Client: The target is flagellar protein FliT from Paraburkholderia piptadeniae: MTIEALTRVVQLTHEIHDAVRQRDWLRAEMLVSERSPLLMSLTREQSPHALVMIREIQTLDEQISEAARVGLDTLTQENAKARQRIQSVRQYHAVGML

The starting antibody Fv is: VH: QVQLQQSDAELVKPGASVKISCKASGYTFTDYAMHWAKQKPEQGLEWIGYIFPSDGNTKYNEKFKGKATLTADKSSSTAYMQLNSLTSEDSAVYFCKRYGFDHWGQGTTLTVSS VL: DIQMTQSPASLSVSVGETVTITCRASENINDLLAWYQQKQGKSPQLLVYAADYLEDGVPSRFSGSGSGTQYSLKINSLQSEDFGSYYCQHLSFVGPTFGGGTRLEIK

This is the structural model for those sequences.
């Protein structure tokens, strides 16, 4: 596997991070699918400079995981607020009928 | 031997455009992104953006969007940076640099003078 | 974007002294940091990458250290050829940023 493939993996990993931060889950999934075969084709060859690229990928993957967790938590909180509002409206209809 | 040979110094008037070249040799040009940086003595080094020659993909520092345009010619192994609407703030040394290894061009001095 | 704060801005020192230059990142950069030396009128030259890996051909009197947000370049037993400017850089494919530089001058 060439240094070109590793450089491409770094580039794609940055794009995945951007997509996850924007909550563009469809784009993130498509980018992960593009990256996966390149990752699977990488050899275990470890030049010192390749280790920097690998460290960057690992750092970004940690950031991607955290951003995805935050996005999921935000969506869960918004769902809870929506349920509470719907429940309040139902209570109003049950009590406030004249 | 990896070499990045940049075009000669430029002296230009405000409002003009300039195109700086970076000719690569000693490696496979399409295997690495080419980055560009600006250096003013008092402000140090600023990243402008990169181009990936294999597919032409670019990314820019927001500060330089609209100011800089990055291109690459695979057939000549040459990366280019065009700077538009020049002002005295654009006077600097500009470097190309290959991603992944420490290989810099020699720098191109741009002087924008009224 | 990650901001790199480098100190000191300048130093005036004698041959044979030991020098330490520091660089602080605005957030954890996981050792993705390089140090460069730049002579006047020349391009930067890599000294250290990944915080503490010495580039081939660089004298062993140079060393890098640090982690998280705090990083240092140390020059033991300064030589006359070591005068010039030094920069740290966050190593990133997108949005690499540089410290403001340190000018190292002969006393």
């Amino acid at each position: 596997m060439t240094i070109e493939a590793l450089t491409r993996v770094v580039q794609l990993t940055h794009e995945i991070h951007d997509a996850v931060r924007q909550r563009d889950w469809l784009r993130a999934e498509m980018l992960v699918s593009e990256r996966s075969p390149l990752l699977m084709s990488l050899t275990r060859e470890q030049s010192p400079h390749a280790l920097v690229m690998i460290r960057e990928i690992q750092t970004l993957d940690e950031q991607i995981s955290e951003a995805a967790r935050v996005g999921l938590d935000t969506l869960t909180q918004e769902n809870a607020k929506a349920r509470q509002r719907i429940q309040s409206v139902r209570q109003y209809h049950a009590v406030g009928m004249l | 031997q990896v070499q990045l040979q940049q075009s000669d110094a430029e002296l230009v008037k405000p409002g003009a455009s300039v195109k700086i070249s970076c000719k690569a040799s000693g490696y496979t040009f399409t295997d690495y992104a080419m980055h560009w940086a600006k250096q003013k003595p008092e402000q140090g080094l600023e990243w402008i953006g990169y181009i990936f020659p294999s597919d032409g993909n670019t990314k820019y520092n927001e500060k330089f969007k609209g100011k800089a345009t990055l291109t690459a010619d695979k057939s000549s192994s040459t990366a280019y940076m065009q700077l538009n609407s020049l002002t005295s703030e654009d006077s600097a040394v500009y470097f190309c640099k290959r991603y992944g290894f420490d290989h810099w061009g020699q720098g191109t001095t741009l002087t924008v003078s009224s | 974007d990650i901001q790199m704060t480098q100190s000191p801005a300048s130093l005036s020192v004698s041959v044979g002294e030991t020098v330490t230059i520091t660089c602080r990142a605005s957030e954890n950069i996981n050792d993705l940091l390089a140090w460069y030396q730049q002579k006047q009128g020349k391009s930067p030259q890599l000294l250290v990458y990944a915080a503490d890996y010495l580039e081939d051909g660089v004298p062993s009197r140079f060393s890098g250290s640090g982690s998280g947000t705090q990083y240092s370049l140390k020059i033991n037993s300064l030589q006359s050829e070591d005068f010039g400017s030094y920069y740290c850089q966050h190593l990133s494919f997108v949005g690499p940023t540089f410290g403001g530089g340190t000018r190292l001058e002969i006393k």

Consultant: Every structure and binding effect discussed here is computed, and none is measured.

Client: Numbering each chain sequentially, heavy F101 lies against target H49, and light L32 against target R55 and E56. What do heavy F101H and light L32V do together?

Consultant: Predicted affinity is lower, and the model finds no reliable binding arrangement. A more polar ring and a shorter side chain may both weaken packing, but their effects cannot be separated.

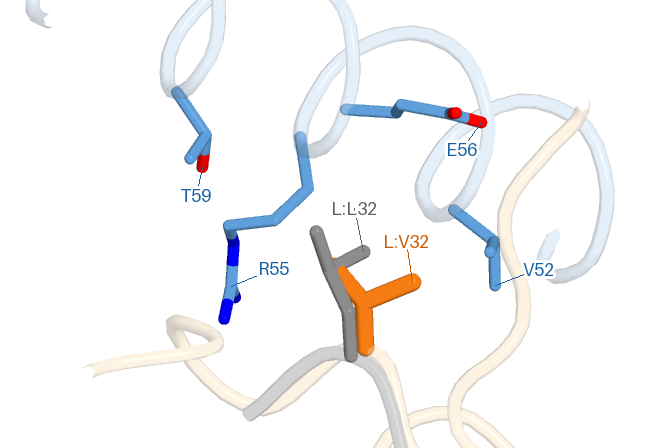
Light L32V is overlaid on the earlier pose near target V52, R55, E56 and T59, with the old side chain gray, the new one orange and target residues blue. Dashes in these pictures mark polar contacts in a single prediction; some don't hold up in repeat predictions, and the text doesn't count them.

Client: Light F93 touches target V10, Q11 and H14 and makes a backbone hydrogen bond with E56. How does F93H fare?

Consultant: It is computed to be strongly unfavorable, leaving the pose uncertain. Histidine may be too polar for the patch around target V10.

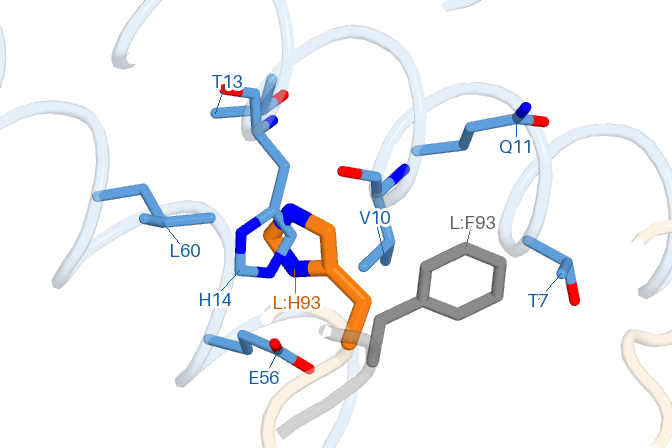
Light F93H is overlaid on the earlier pose near target V10, Q11, H14 and E56.

Client: Next door, light V94 rests on target H14. What about V94T?

Consultant: Predicted affinity is much lower, with no dependable pose. Threonine keeps the shape but swaps a methyl for a hydroxyl, suggesting that this contact needs to be nonpolar.

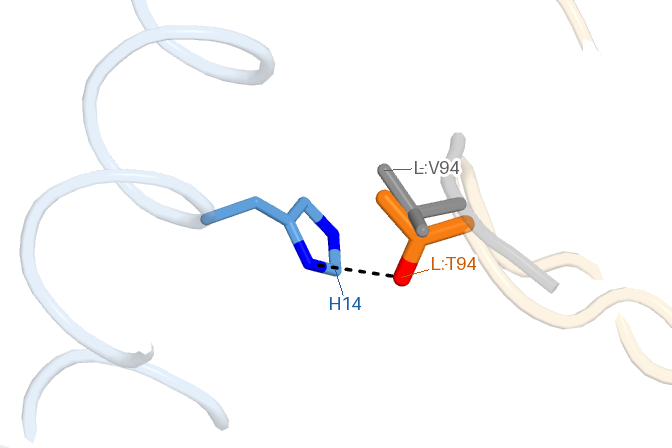
Light V94T is shown beside target H14.

Client: Heavy N57, in CDR-H2, only grazes target Q11 and E15. What happens with N57S?

Consultant: Predicted affinity is much higher, and this design becomes the parent. The shorter serine hydrogen-bonds to target Q11, which may help the heavy chain settle. Heavy D31 also shifts from target E4 toward I3 and T7, and heavy Y32 reaches target M53.

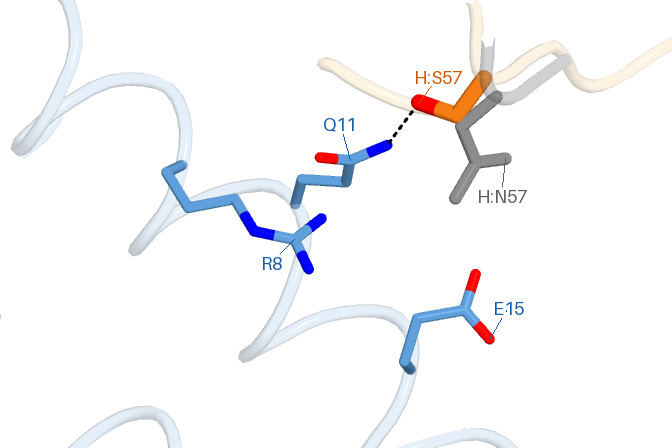
Heavy N57S is shown with target R8, Q11 and E15.

Client: Heavy Y32 now contacts target I3 and M53, while light F93 also touches target T7. What if heavy Y32D is paired with light F93P?

Consultant: The pair is computed to be highly unfavorable, and no clear pose emerges. Aspartate brings charge to a hydrophobic patch, while proline removes a ring and constrains the backbone. Either could be responsible.

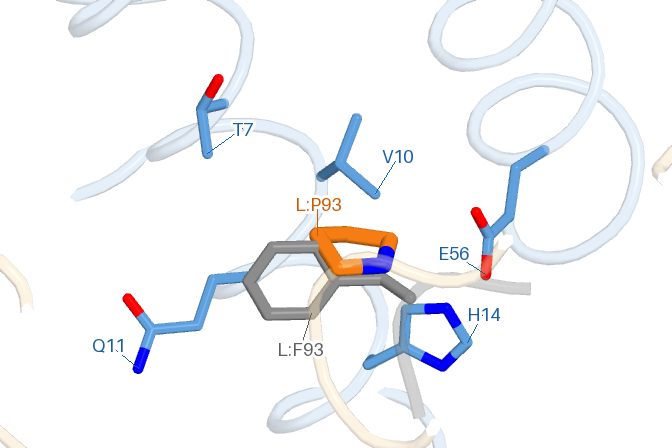
Light F93P is shown with target T7, V10, Q11, H14 and E56.

Client: And heavy Y32S with light F93V, replacing those same two rings?

Consultant: Predicted affinity is far lower, again without a trustworthy pose. Both replacements are small and probably leave gaps, though neither is tested alone.

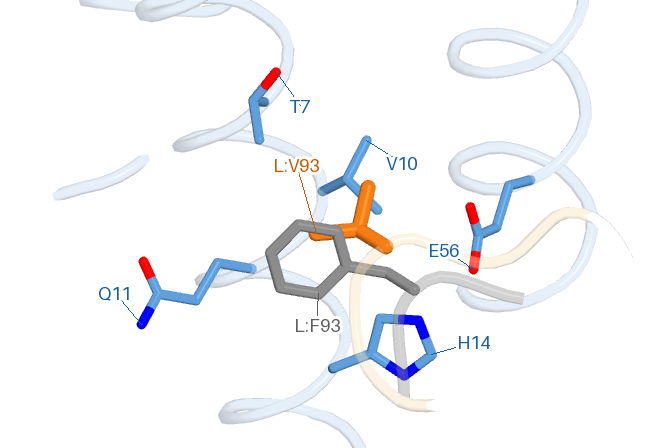
Light F93V is shown with target T7, V10, Q11, H14 and E56.

Client: Heavy D31 touches target I3, makes a backbone hydrogen bond with T7 and sits near the like charge of E4. What does D31V do?

Consultant: The mutation is computed to be unfavorable. Valine rests on target E4 but gives up I3 and T7, and heavy Y50 loses its hydrogen bond to target Q11. Those losses seem to outweigh any relief from charge repulsion.

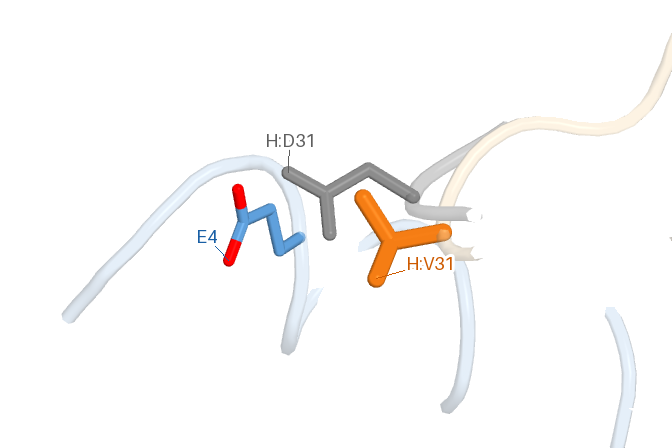
Heavy D31V is shown beside target E4, with the old binder overlaid on the new pose.

Client: Back at light F93, which spans target T7, V10, Q11 and H14, how does F93M compare?

Consultant: Predicted affinity is higher, making this the parent. Methionine lets go of target H14 but keeps the other three and the backbone bond with E56. A flexible hydrophobic chain may fit better than a ring, though the contacts alone do not explain the gain.

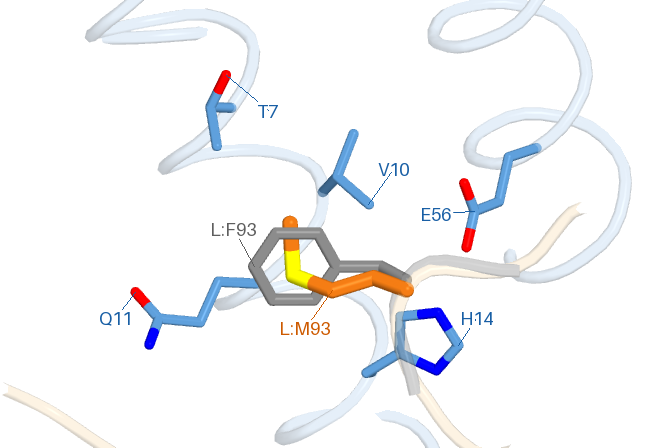
Light F93M is shown with target T7, V10, Q11, H14 and E56.

Client: With light M93 on target T7, V10 and Q11, what about M93W?

Consultant: That is computed to be very unfavorable. Tryptophan regains target H14, but heavy Y50 loses its bond to target Q11, and heavy F52 leaves target R8. The bulky ring may push the neighboring heavy chain out of position.

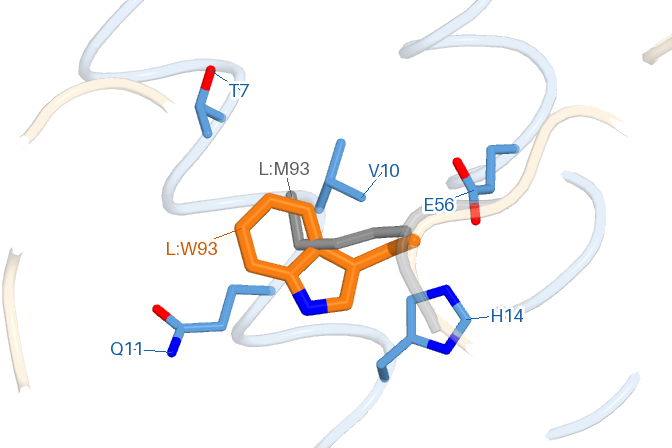
Light M93W is shown with target T7, V10, Q11, H14 and E56.

Client: Heavy D31 still meets target I3 and T7, and light V94 meets target H14. How do heavy D31N and light V94T do together?

Consultant: Predicted affinity is much lower, and the pose is unresolved. V94T alone was strongly unfavorable in an earlier prediction and could account for this, so little can be said about D31N.

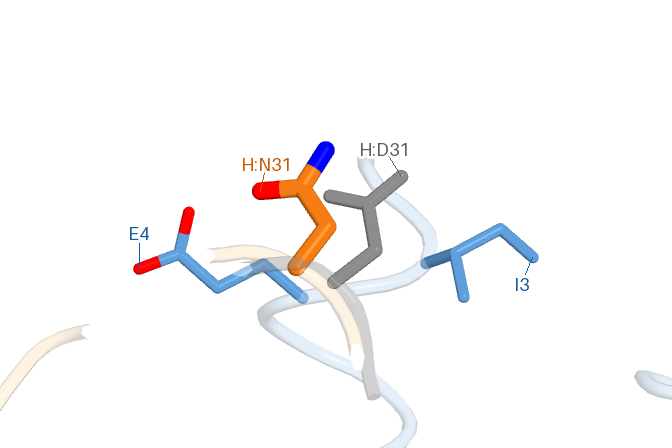
Heavy D31N is overlaid on the earlier pose near target I3 and E4.

Client: In CDR-H3, heavy Y99 lies against target M53 and hydrogen-bonds to E56. What follows from Y99E?

Consultant: It is computed to be markedly unfavorable. Glutamate touches target T7 and bonds to H49, abandoning M53 and E56. The likely costs are the missing ring and an acid placed near the acidic target E56.

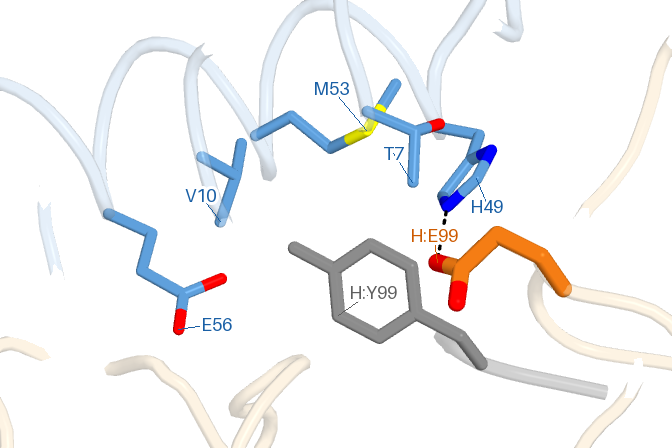
Heavy Y99E is shown with target T7, V10, H49, M53 and E56.

Client: Heavy G100 has no consistent target contact, while heavy D31 lies by target I3, E4 and T7. What about heavy D31E with G100P?

Consultant: The combination is computed to be favorable and becomes the parent. Heavy E31 packs against target I3 and E4 and keeps the T7 bond, while heavy P100 meets target H49 and M53. Heavy T30 also gains a hydrogen bond to target E4. Longer reach or a stiffer loop could help, but neither mutation can be credited separately.

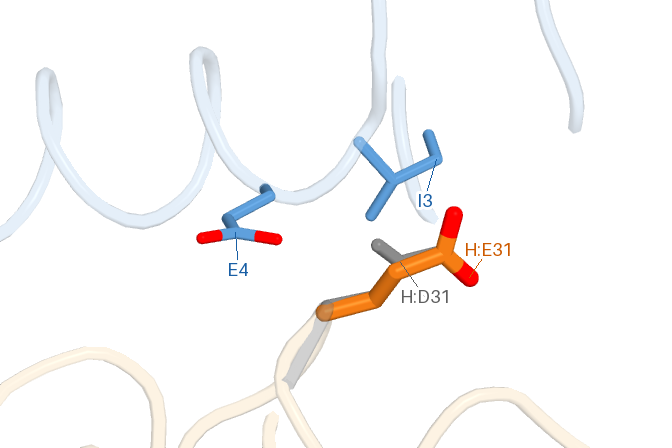
Heavy D31E is shown with target I3 and E4.

Client: From there, what do heavy E31D and light M93P do, given that the former position covers target I3 and E4, and the latter T7, V10 and Q11?

Consultant: Predicted affinity is far lower, with no convincing pose. Aspartate was tolerated in earlier parents, so proline is the likelier culprit, perhaps disturbing the backbone bond with target E56. The pairing leaves that unproven.

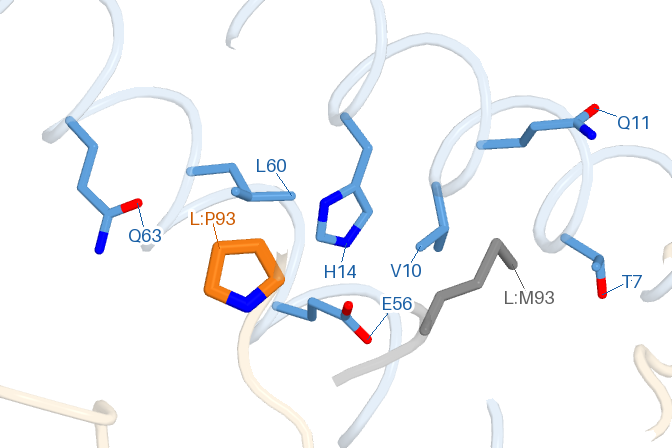
Light M93P is overlaid on the earlier pose near target T7, V10, Q11 and E56.

Client: Light L91 only brushes target V52 and E56. Does L91I change anything?

Consultant: Predicted affinity is about the same, so the parent stays. Isoleucine packs against target V52 while heavy P100 loses target M53, possibly an even trade.

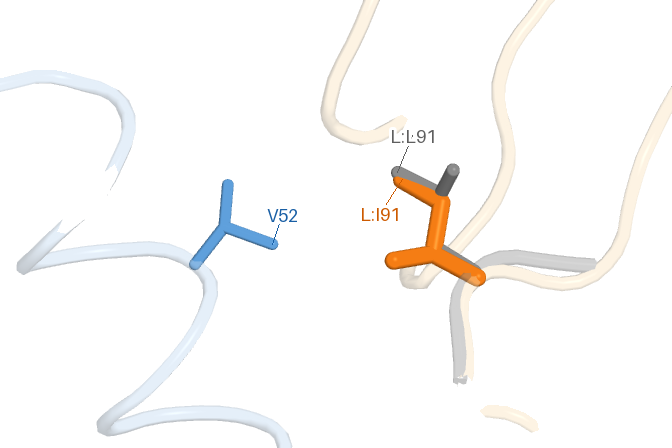
Light L91I is shown beside target V52.

Client: Heavy R98 hydrogen-bonds to target H49. What about R98I?

Consultant: It is computed to be roughly neutral and is not kept. Isoleucine makes no lasting target contact, and heavy P100 shifts from target M53 to V52. The arginine's bond appears dispensable.

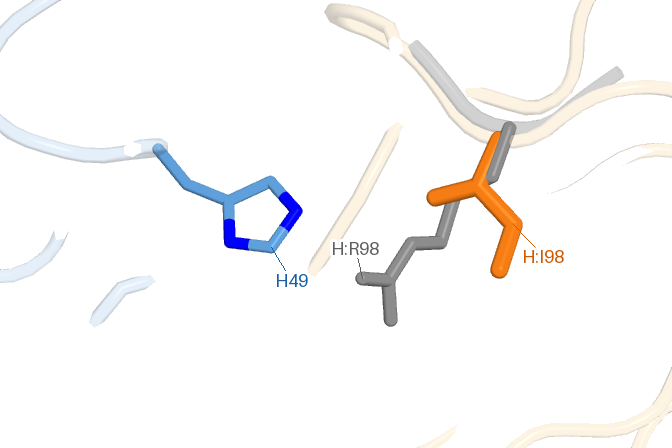
Heavy R98I is shown beside target H49.

Client: Which design is best overall?

Consultant: The one carrying heavy D31E, N57S and G100P with light F93M. Its predicted affinity is much higher than at the start, and its interface is modelled with confidence. Its sequence is: VH: QVQLQQSDAELVKPGASVKISCKASGYTFTEYAMHWAKQKPEQGLEWIGYIFPSDGSTKYNEKFKGKATLTADKSSSTAYMQLNSLTSEDSAVYFCKRYPFDHWGQGTTLTVSS VL: DIQMTQSPASLSVSVGETVTITCRASENINDLLAWYQQKQGKSPQLLVYAADYLEDGVPSRFSGSGSGTQYSLKINSLQSEDFGSYYCQHLSMVGPTFGGGTRLEIK

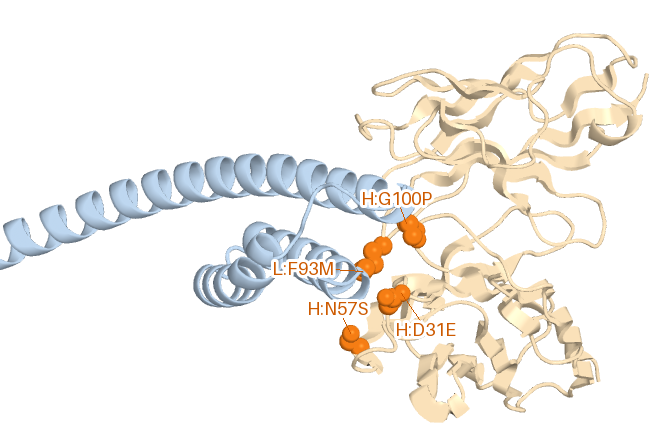
The final complex shows the target in pale blue, the binder in pale orange and the side chains that differ from the start as orange spheres.

Client: What does this target want from a binder?

Consultant: The predictions favor nonpolar cover for its helical face: flexible methionine at light 93 over target T7, V10 and Q11, and valine at light 94 against target H14. They also favor tyrosine at heavy 99, packing on target M53 and bonding to E56, and a small hydrogen-bonding serine at heavy 57 for target Q11. Heavy E31 and P100 are favored as a pair.

Heavy Y32, heavy F101 and light L32 look worth keeping, though they were changed only in combinations. Salt bridges from heavy D55, heavy K59 and light D31 to target R8, D18 and R55, respectively, are modelled but never probed. Light 91 and heavy 98 each tolerate isoleucine.

The predictions argue against histidine, tryptophan and probably proline at light 93, threonine at light 94, glutamate at heavy 99 and valine at heavy 31.